# Designing a nanobody against a mannose-6-phosphate isomerase type II C-terminal domain-containing protein

Target sequence: MQIQKPWGSVKEYALNQTATVRIVYLEPNKETSLHSHNLRDDMWIILDKDVRVQIGDEVKKTKPGDEFVIPSETLHRILSGKTPARVLEIAFGYASEEDIHRLADDYGRTD

Starting nanobody (VHH, 118 residues): QVQLQESGGGLVQAGGSLRLSCAASAAVSNFFITGWYRQAPGKERAAAAAAFSNGNTYAADSVKGRFTISRDNAKNTVYLQMNSLKPEDTAVYYCAATLYGRPGRKYWGQGTQVTVSS

A model of the two together, with the target as the first chain:
């Protein structure tokens, strides 16, 4: 919801809602695992340039300020380019490592 | 408990349109996250479209530009408008919702069959 103010507006992402809020930091030329979770829905806000995301099947280029919804049971990953990158992740529901279902992982953590 | 009931499924020719409805027992203005999931024969359930109350949306790549999620607070109903339907869209479609103040609870409808013939 976007609330109008005399000086601009407020966009709400969580109003009186329990959420897990994180900065995902990627070193250059890295990617997170391609995975899904069943017990939460996520939003991403891209903070830095040179970030690509995969949500479902499509890898997309992004720009700072872009926002994405990742519903539960949806495969996703974040890919950095030549510079370090931060992504703000807001998770609603139950955030647990045990609910991460990895399809592919550069670091040997599938299954 | 929130009850969700889908309707509007059926048989449609490729290229046609359908609008699915999801009637809710709770006010849809109180829905924080709404989604339409689908399960095709022999496949795992997957999100087709979703919306957060702040206006942010998701659409699966296979349906982007063809499916639109909306809601009508007066009718207490969430919709999925499906255009340019393809045989690959054949699935059971489920409405799902998360309400404000109830994190970690996702409510599901019973499903409605959509069959797209060539």
């Amino acid at each position: 919801m976007q609330i109008q103010k005399p000086w601009g507006s407020v966009k709400e992402y969580a109003l009186n809602q329990t959420a897990t809020v994180r900065i995902v930091y990627l070193e250059p030329n890295k990617e997170t695992s391609l995975h899904s979770h069943n017990l939460r829905d996520d939003m991403w806000i891209i903070l830095d340039k040179d970030v690509r995301v995969q949500i479902g099947d499509e890898v997309k280029k992004t720009k700072p300020g872009d926002e994405f919804v990742i519903p539960s049971e949806t495969l996703h990953r974040i890919l950095s380019g030549k510079t370090p990158a931060r992504v703000l992740e807001i998770a609603f529901g139950y955030a647990s490592e045990e609910d991460i279902h990895r399809l592919a992982d550069d670091y040997g953590r599938t299954d | 408990q929130v009850q969700l009931q889908e309707s509007g499924g059926g048989l449609v020719q490729a290229g046609g349109s359908l609008r699915l409805s999801c009637a809710a027992s709770a006010a849809v203005s109180n829905f924080f996250i709404t989604g339409w999931y689908r399960q095709a024969p022999g496949k795992e359930r997957a999100a087709a479209a979703a919306a957060f109350s702040n206006g942010n949306t998701y659409a699966a790549d296979s349906v982007k530009g063809r499916f639109t999620i909306s809601r009508d607070n007066a009718k207490n109903t969430v919709y999925l408008q499906m255009n340019s339907l393809k045989p690959e869209d054949t699935a059971v479609y489920y409405c799902a919702a998360t309400l404000y103040g109830r994190p970690g609870r996702k409510y599901w409808g019973q499903g409605t069959q959509v069959t797209v013939s060539s």

## The site

The target comes from Actinomycetota, and the sequence shown may be one domain of the full protein. The site combines the nonpolar side chains of target residues M43, I55, V69, P71 and F92 with polar and charged ones, including K11, Q17, D41, E67, S72 and E73. The nanobody meets it with all three CDRs and part of its framework. Numbering runs sequentially along each chain and follows no antibody scheme.

All structures and statements about binding here come from computation, with no experimental measurement behind them. At each step a script makes one or two replacements in the current lead, the best design so far, and the variant is compared with that lead.

## CDR2 and its flanking loops

Step 1 makes two replacements in the starting design, F32L and Y58K. In CDR1, F32 rests against target F92, while Y58 in CDR2 lies across target I55, V69, P71 and T74. The variant scores far below the start and is dropped. It has no reliable modelled pose, so its contacts cannot be read. Putting a charged lysine on a largely nonpolar patch is a plausible cost, but the two replacements cannot be separated here.

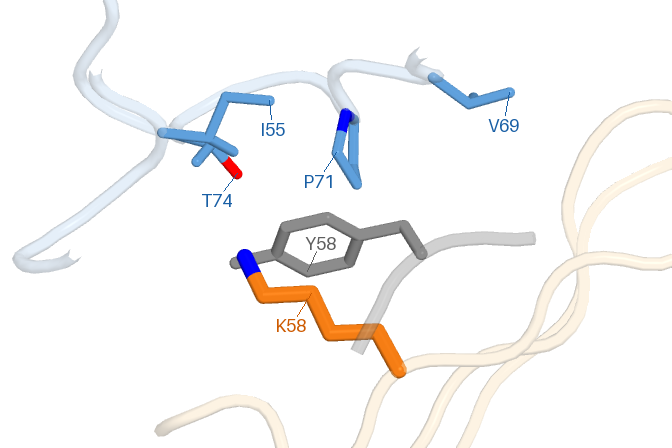
Y58K is shown with target I55, V69, P71 and T74, with the old side chain gray, the new one orange and target residues blue. Dashes in these pictures mark polar contacts in a single prediction; the description keeps to bonds found in a majority of the models.

Step 2 tries N56T alone. The asparagine hydrogen-bonds to target K11 and E67 and leans on target M43. Predicted affinity falls, and the starting design remains the lead. Threonine keeps the E67 bond and the M43 contact and also reaches target V69, but it loses the bond to K11. An asparagine amide can donate and accept hydrogen bonds through separate atoms, which probably suits this pair of oppositely charged partners better than a short hydroxyl does.

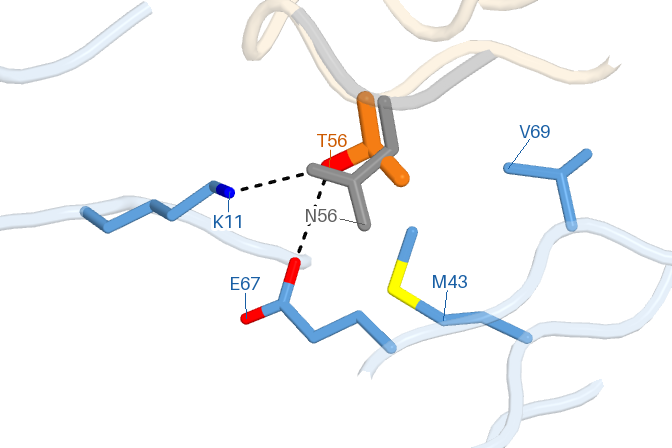
N56T is shown with target K11, M43, E67 and V69.

Step 3 pairs N54I with K106S. N54 in CDR2 hydrogen-bonds to the backbone of target E12, and K106 in CDR3 forms a salt bridge with target D41. The pair is predicted to be strongly deleterious and is discarded. No dependable pose emerges. Isoleucine has no polar side-chain atoms and serine has no charge, so both interactions are presumably lost, although their separate costs are unknown.

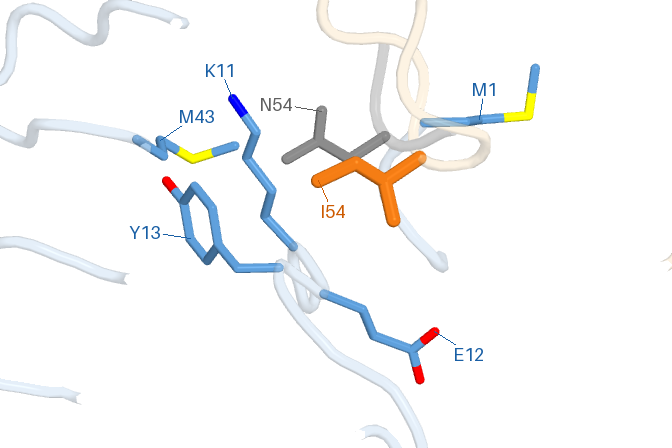
N54I is shown with target M1, K11, E12, Y13 and M43.

## The surface around target F92 and D41

Step 4 changes neighbouring CDR2 residues with F52M and S53G. F52 sits against target M43, V69 and F92, whereas S53 only grazes target M1. This variant is a better predicted binder and becomes the current lead. M52 touches the same residues as the phenylalanine, and G53 is as marginal as the serine. Elsewhere, binder Y37 loses its contact with target E73, and binder Y100 no longer rests on target Q17. The contacts do not explain the gain. Flexible methionine may fit the surface more comfortably, or glycine may ease the turn of the loop.

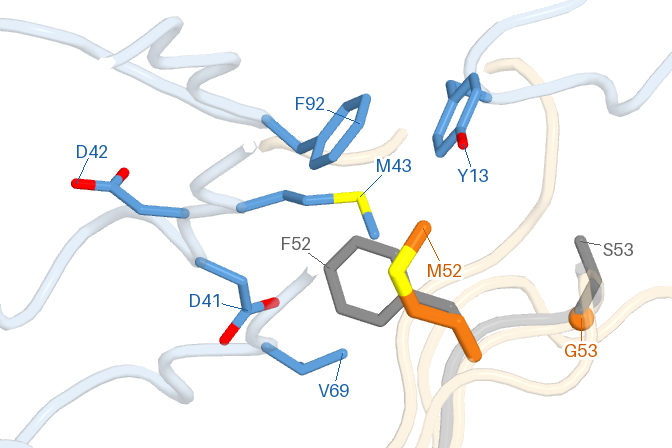
F52M and S53G are shown with target Y13, D41, D42, M43, V69 and F92.

Step 5 makes the single CDR1 replacement I33F. In the current lead, the isoleucine touches target D41. Predicted affinity rises, and F33 is carried forward. The ring keeps the D41 contact and extends to target P71. Binder Y37 regains target E73, and binder N54 moves its hydrogen bond from the backbone of target E12 to that of Y13, which it now also lies against. Aromatic rings sit well against proline, so the added reach to P71 is a likely source of the gain.

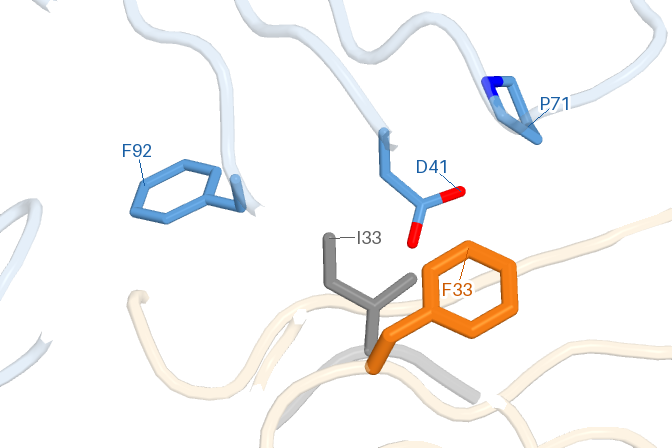
I33F is shown with target D41, P71 and F92.

Step 6 combines F32L with G101S. F32 now touches target Q17 as well as F92, and G101 in CDR3 only brushes Q17. The variant scores above the current lead and takes its place, with both replacements kept. L32 retains only the F92 contact, and S101 has no lasting partner on the target. Binder Y100 gains a backbone hydrogen bond to target Q17, while binder N54 returns from target Y13 to the E12 backbone. The smaller leucine may leave room for CDR3 to settle against Q17, though serine could also be shaping that loop. Since F32L is tolerated here, Y58K becomes the likelier cause of the loss in step 1.

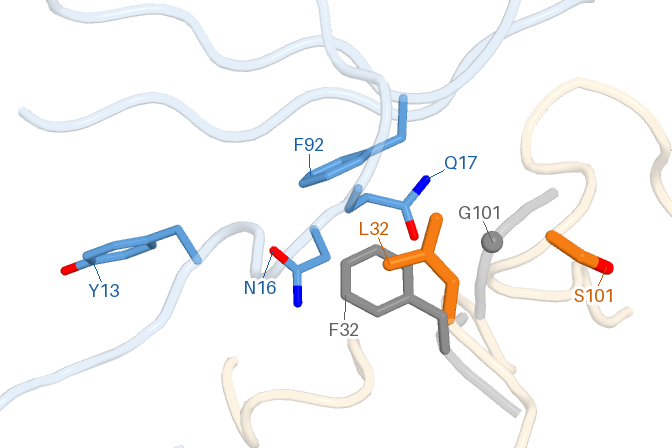
F32L and G101S are shown with target Y13, N16, Q17 and F92.

## The patch around target V69 and P71, and the Q17 edge

Step 7 introduces F33Y and Y58S. F33 lies against target D41 and P71, and Y58 covers target I55, V69, P71 and T74. The result is a far poorer predicted binder, and the lead is unchanged. The complex cannot be modelled with confidence. Serine is probably too small to cover the nonpolar patch, and the added hydroxyl at position 33 may be a further problem.

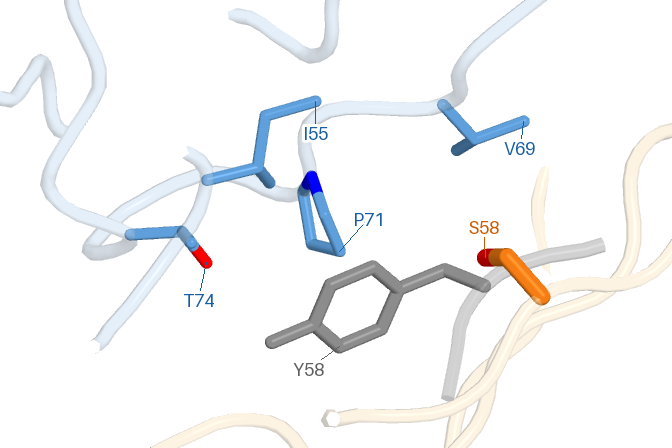
Y58S is shown with target I55, V69, P71 and T74, with the variant laid onto the earlier design's pose.

Step 8 tests Y58I by itself, exchanging the ring that spans target I55, V69, P71 and T74 for a branched aliphatic side chain. The replacement is predicted to be deleterious and is not kept. Isoleucine still meets I55, V69 and P71 but falls short of T74. Being hydrophobic appears to be insufficient here, and the length and flat face of a ring probably matter too.

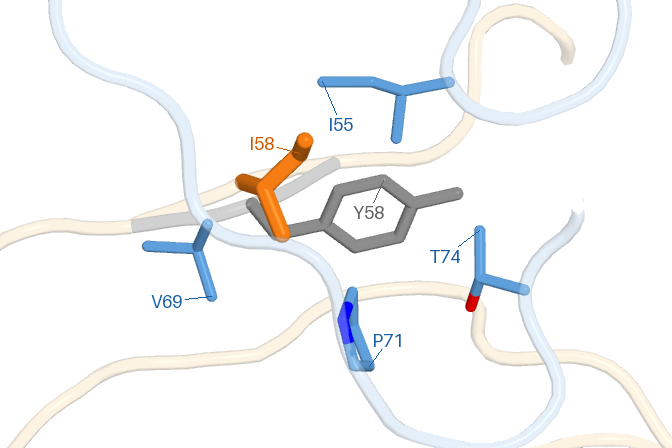
Y58I is shown with target I55, V69, P71 and T74.

Step 9 turns to CDR3 with Y100H. The tyrosine hydrogen-bonds to target Q17 through its backbone. Predicted affinity is essentially unchanged, so the lead keeps Y100. Histidine preserves the backbone bond and adds a side-chain hydrogen bond to Q17. That bond may bring little because it merely replaces bonds that both groups could make with water.

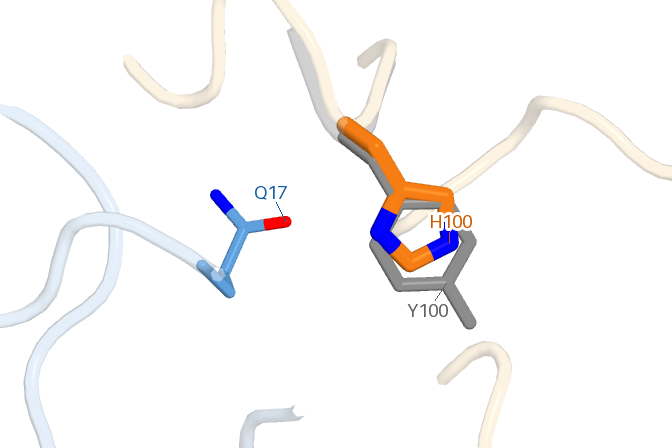
Y100H is shown with target Q17.

Step 10 makes T57Q, at a CDR2 position that has only a glancing contact with target V69. The replacement is predicted to be neutral and is not adopted. Glutamine engages V69 no more than threonine does, which suggests that this side chain contributes little directly to the interface.

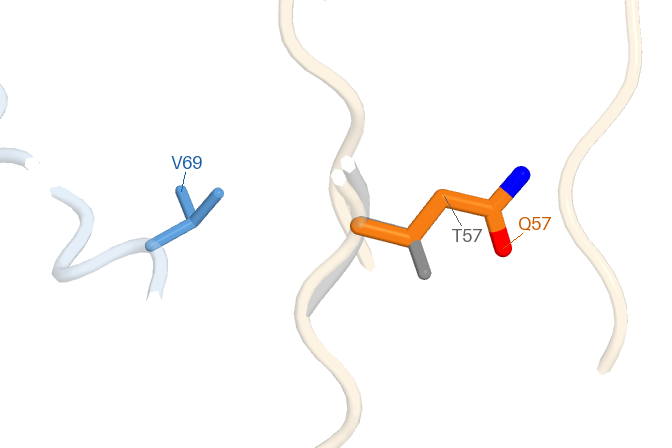
T57Q is shown with target V69.

Step 11 joins T57I to Y58F. T57 skims target V69, and Y58 rests on target I55, V69, P71 and T74. The variant scores about level with the current lead, which stays in place. I57 remains peripheral, and F58 keeps all of the tyrosine's contacts, including T74. Taken with step 8, this suggests that the ring does the work at position 58 and the hydroxyl is dispensable.

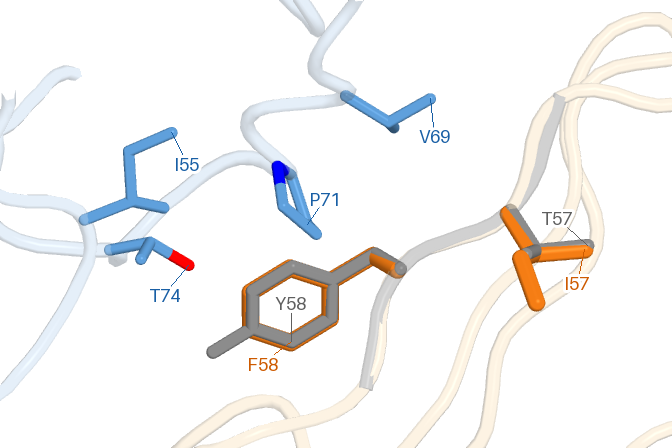
Y58F and T57I are shown with target I55, V69, P71 and T74.

## Across the CDR1, CDR2 and CDR3 contacts

Step 12 places aromatic residues at two positions with L32Y and M52F. L32 touches target F92, and M52 touches target M43, V69 and F92. The variant scores below the current lead and is set aside. Y32 keeps the F92 contact, and F52 adds target D41 and D42 to the methionine's partners. CDR3, however, loses ground: binder Y100 gives up its backbone bond to target Q17, and binder P103 comes away from target F92 and G93. The extra bulk near F92 may displace CDR3, although neither ring can be blamed individually.

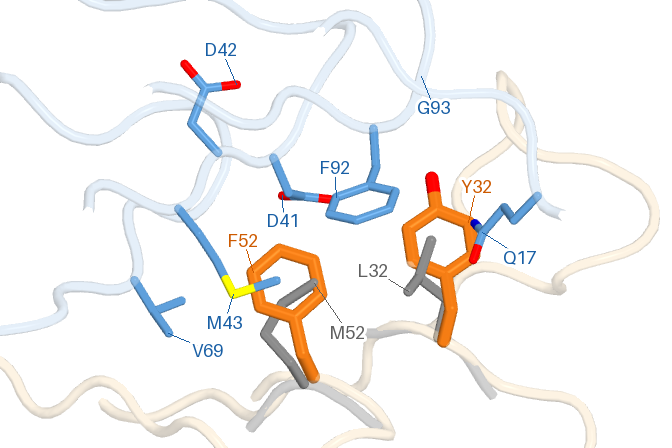
M52F and L32Y are shown with target Q17, D41, D42, M43, V69, F92 and G93.

Step 13 applies T57W and Y58V. The threonine lies at the fringe of target V69, and the tyrosine spans target I55, V69, P71 and T74. Predicted affinity falls sharply, and neither replacement is retained. Despite its size, W57 still makes little contact with V69. V58 holds only V69 and P71, and binder Y100 loses its backbone bond to target Q17. Uncovering I55 and T74 probably accounts for much of the drop, though the tryptophan may add a cost of its own.

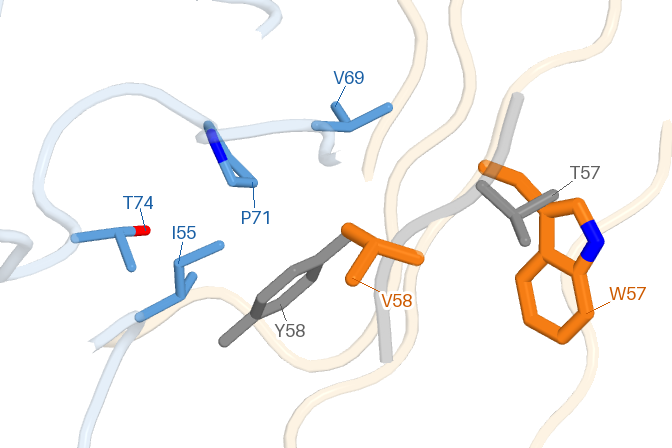
Y58V and T57W are shown with target I55, V69, P71 and T74.

Step 14 couples N54V with Y58F. N54 hydrogen-bonds to the backbone of target E12 and also makes a backbone-to-backbone bond with target M1, while Y58 covers target I55, V69, P71 and T74. This is a poorer predicted binder, so the lead stands. F58 again keeps the ring's contacts, but V54 simply rests against M1, with both hydrogen bonds gone. Binder M52 picks up target D41 and D42, binder Y100 loses its bond to target Q17, and binder P103 leaves target G93. Because Y58F was part of a neutral pair in step 11, the loss of the asparagine is the likelier cause.

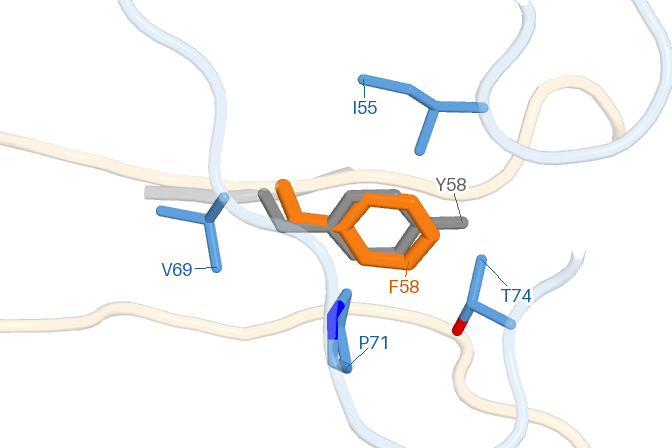
Y58F is shown with target I55, V69, P71 and T74.

Step 15 brings together L32F and Y100L. L32 sits against target F92, and the Y100 backbone bonds to target Q17. The combination is predicted to be deleterious and is not taken forward. F32 touches both Q17 and F92, while L100 hardly meets Q17 and the backbone bond disappears. Binder M52 loses target M43, and binder N54 shifts from target E12 to Y13. This largely reverses the contact changes of step 6 and fits the idea that a ring at position 32 competes with CDR3 for space near Q17, although Y100L may contribute.

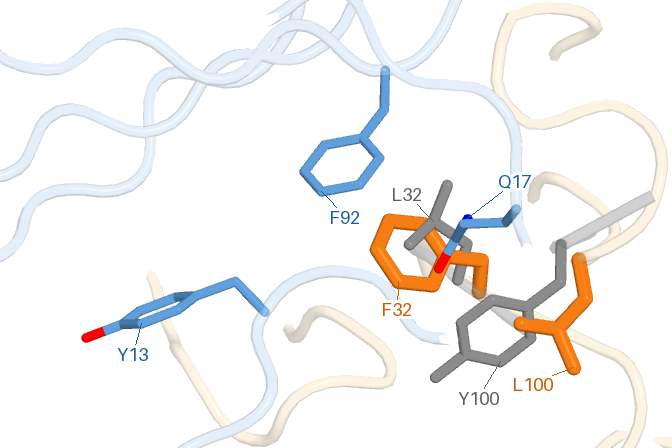
L32F and Y100L are shown with target Y13, Q17 and F92.

Step 16 makes Y58L and Y100Q. Y58 lies over target I55, V69, P71 and T74, and Y100 holds target Q17 through its backbone. The variant scores far below the current lead and is dropped. Q100 preserves the backbone bond, but L58 reaches only V69 and P71, and binder Y37 loses its contact with target E73. Leucine leaves the same residues uncovered as valine did in step 13, which points to position 58 as the more probable source of the loss.

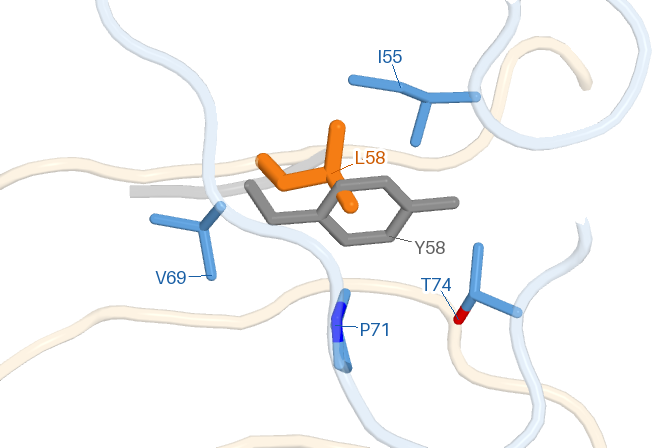
Y58L is shown with target I55, V69, P71 and T74.

## What the target wants from a binder

The best design overall is the lead from step 6, which carries F32L, I33F, F52M, S53G and G101S. It is a far better predicted binder than the start, and its interface is modelled with confidence.

Final sequence: QVQLQESGGGLVQAGGSLRLSCAASAAVSNFLFTGWYRQAPGKERAAAAAAMGNGNTYAADSVKGRFTISRDNAKNTVYLQMNSLKPEDTAVYYCAATLYSRPGRKYWGQGTQVTVSS

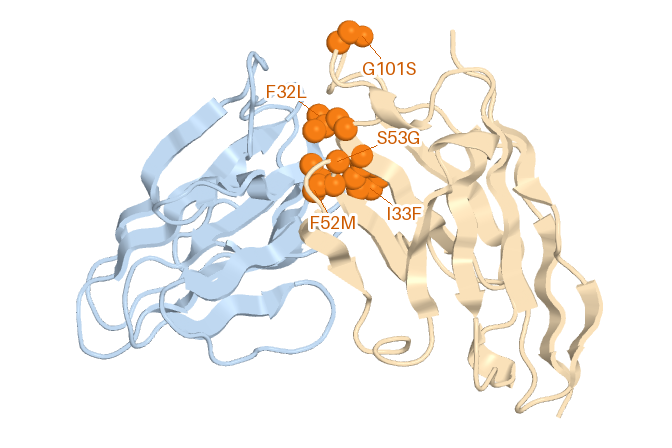
The whole final complex is shown with the target pale blue, the binder pale orange and the side chains that differ from the start as orange spheres.

The predictions favor an aromatic ring at binder position 58, tyrosine or phenylalanine, long enough to cover target I55, V69, P71 and T74. Phenylalanine at 33 is preferred to isoleucine, probably because it reaches from target D41 to P71. Around target F92, the favored design uses leucine at 32 and methionine at 52, which seem to leave room for binder P103 and for the backbone bond from binder position 100 to target Q17. These two residues, like G53 and S101, entered as halves of pairs, so their individual worth is uncertain.

On the polar side, the predictions favor keeping binder N56 for target K11 and E67, and probably N54 for the target backbone at E12. The final model also has salt bridges from binder K106, R45 and D61 to target D41, E73 and K60 respectively, and hydrogen bonds from binder Y37 to target S72. None of those residues was tested alone. Position 57 accepts glutamine or isoleucine, and position 100 accepts histidine, without predicted gain.

The changes to avoid, as far as the predictions go, are non-aromatic side chains at 58, branched nonpolar ones at 54, threonine at 56, and added aromatic bulk at 32 and 52 beside target F92.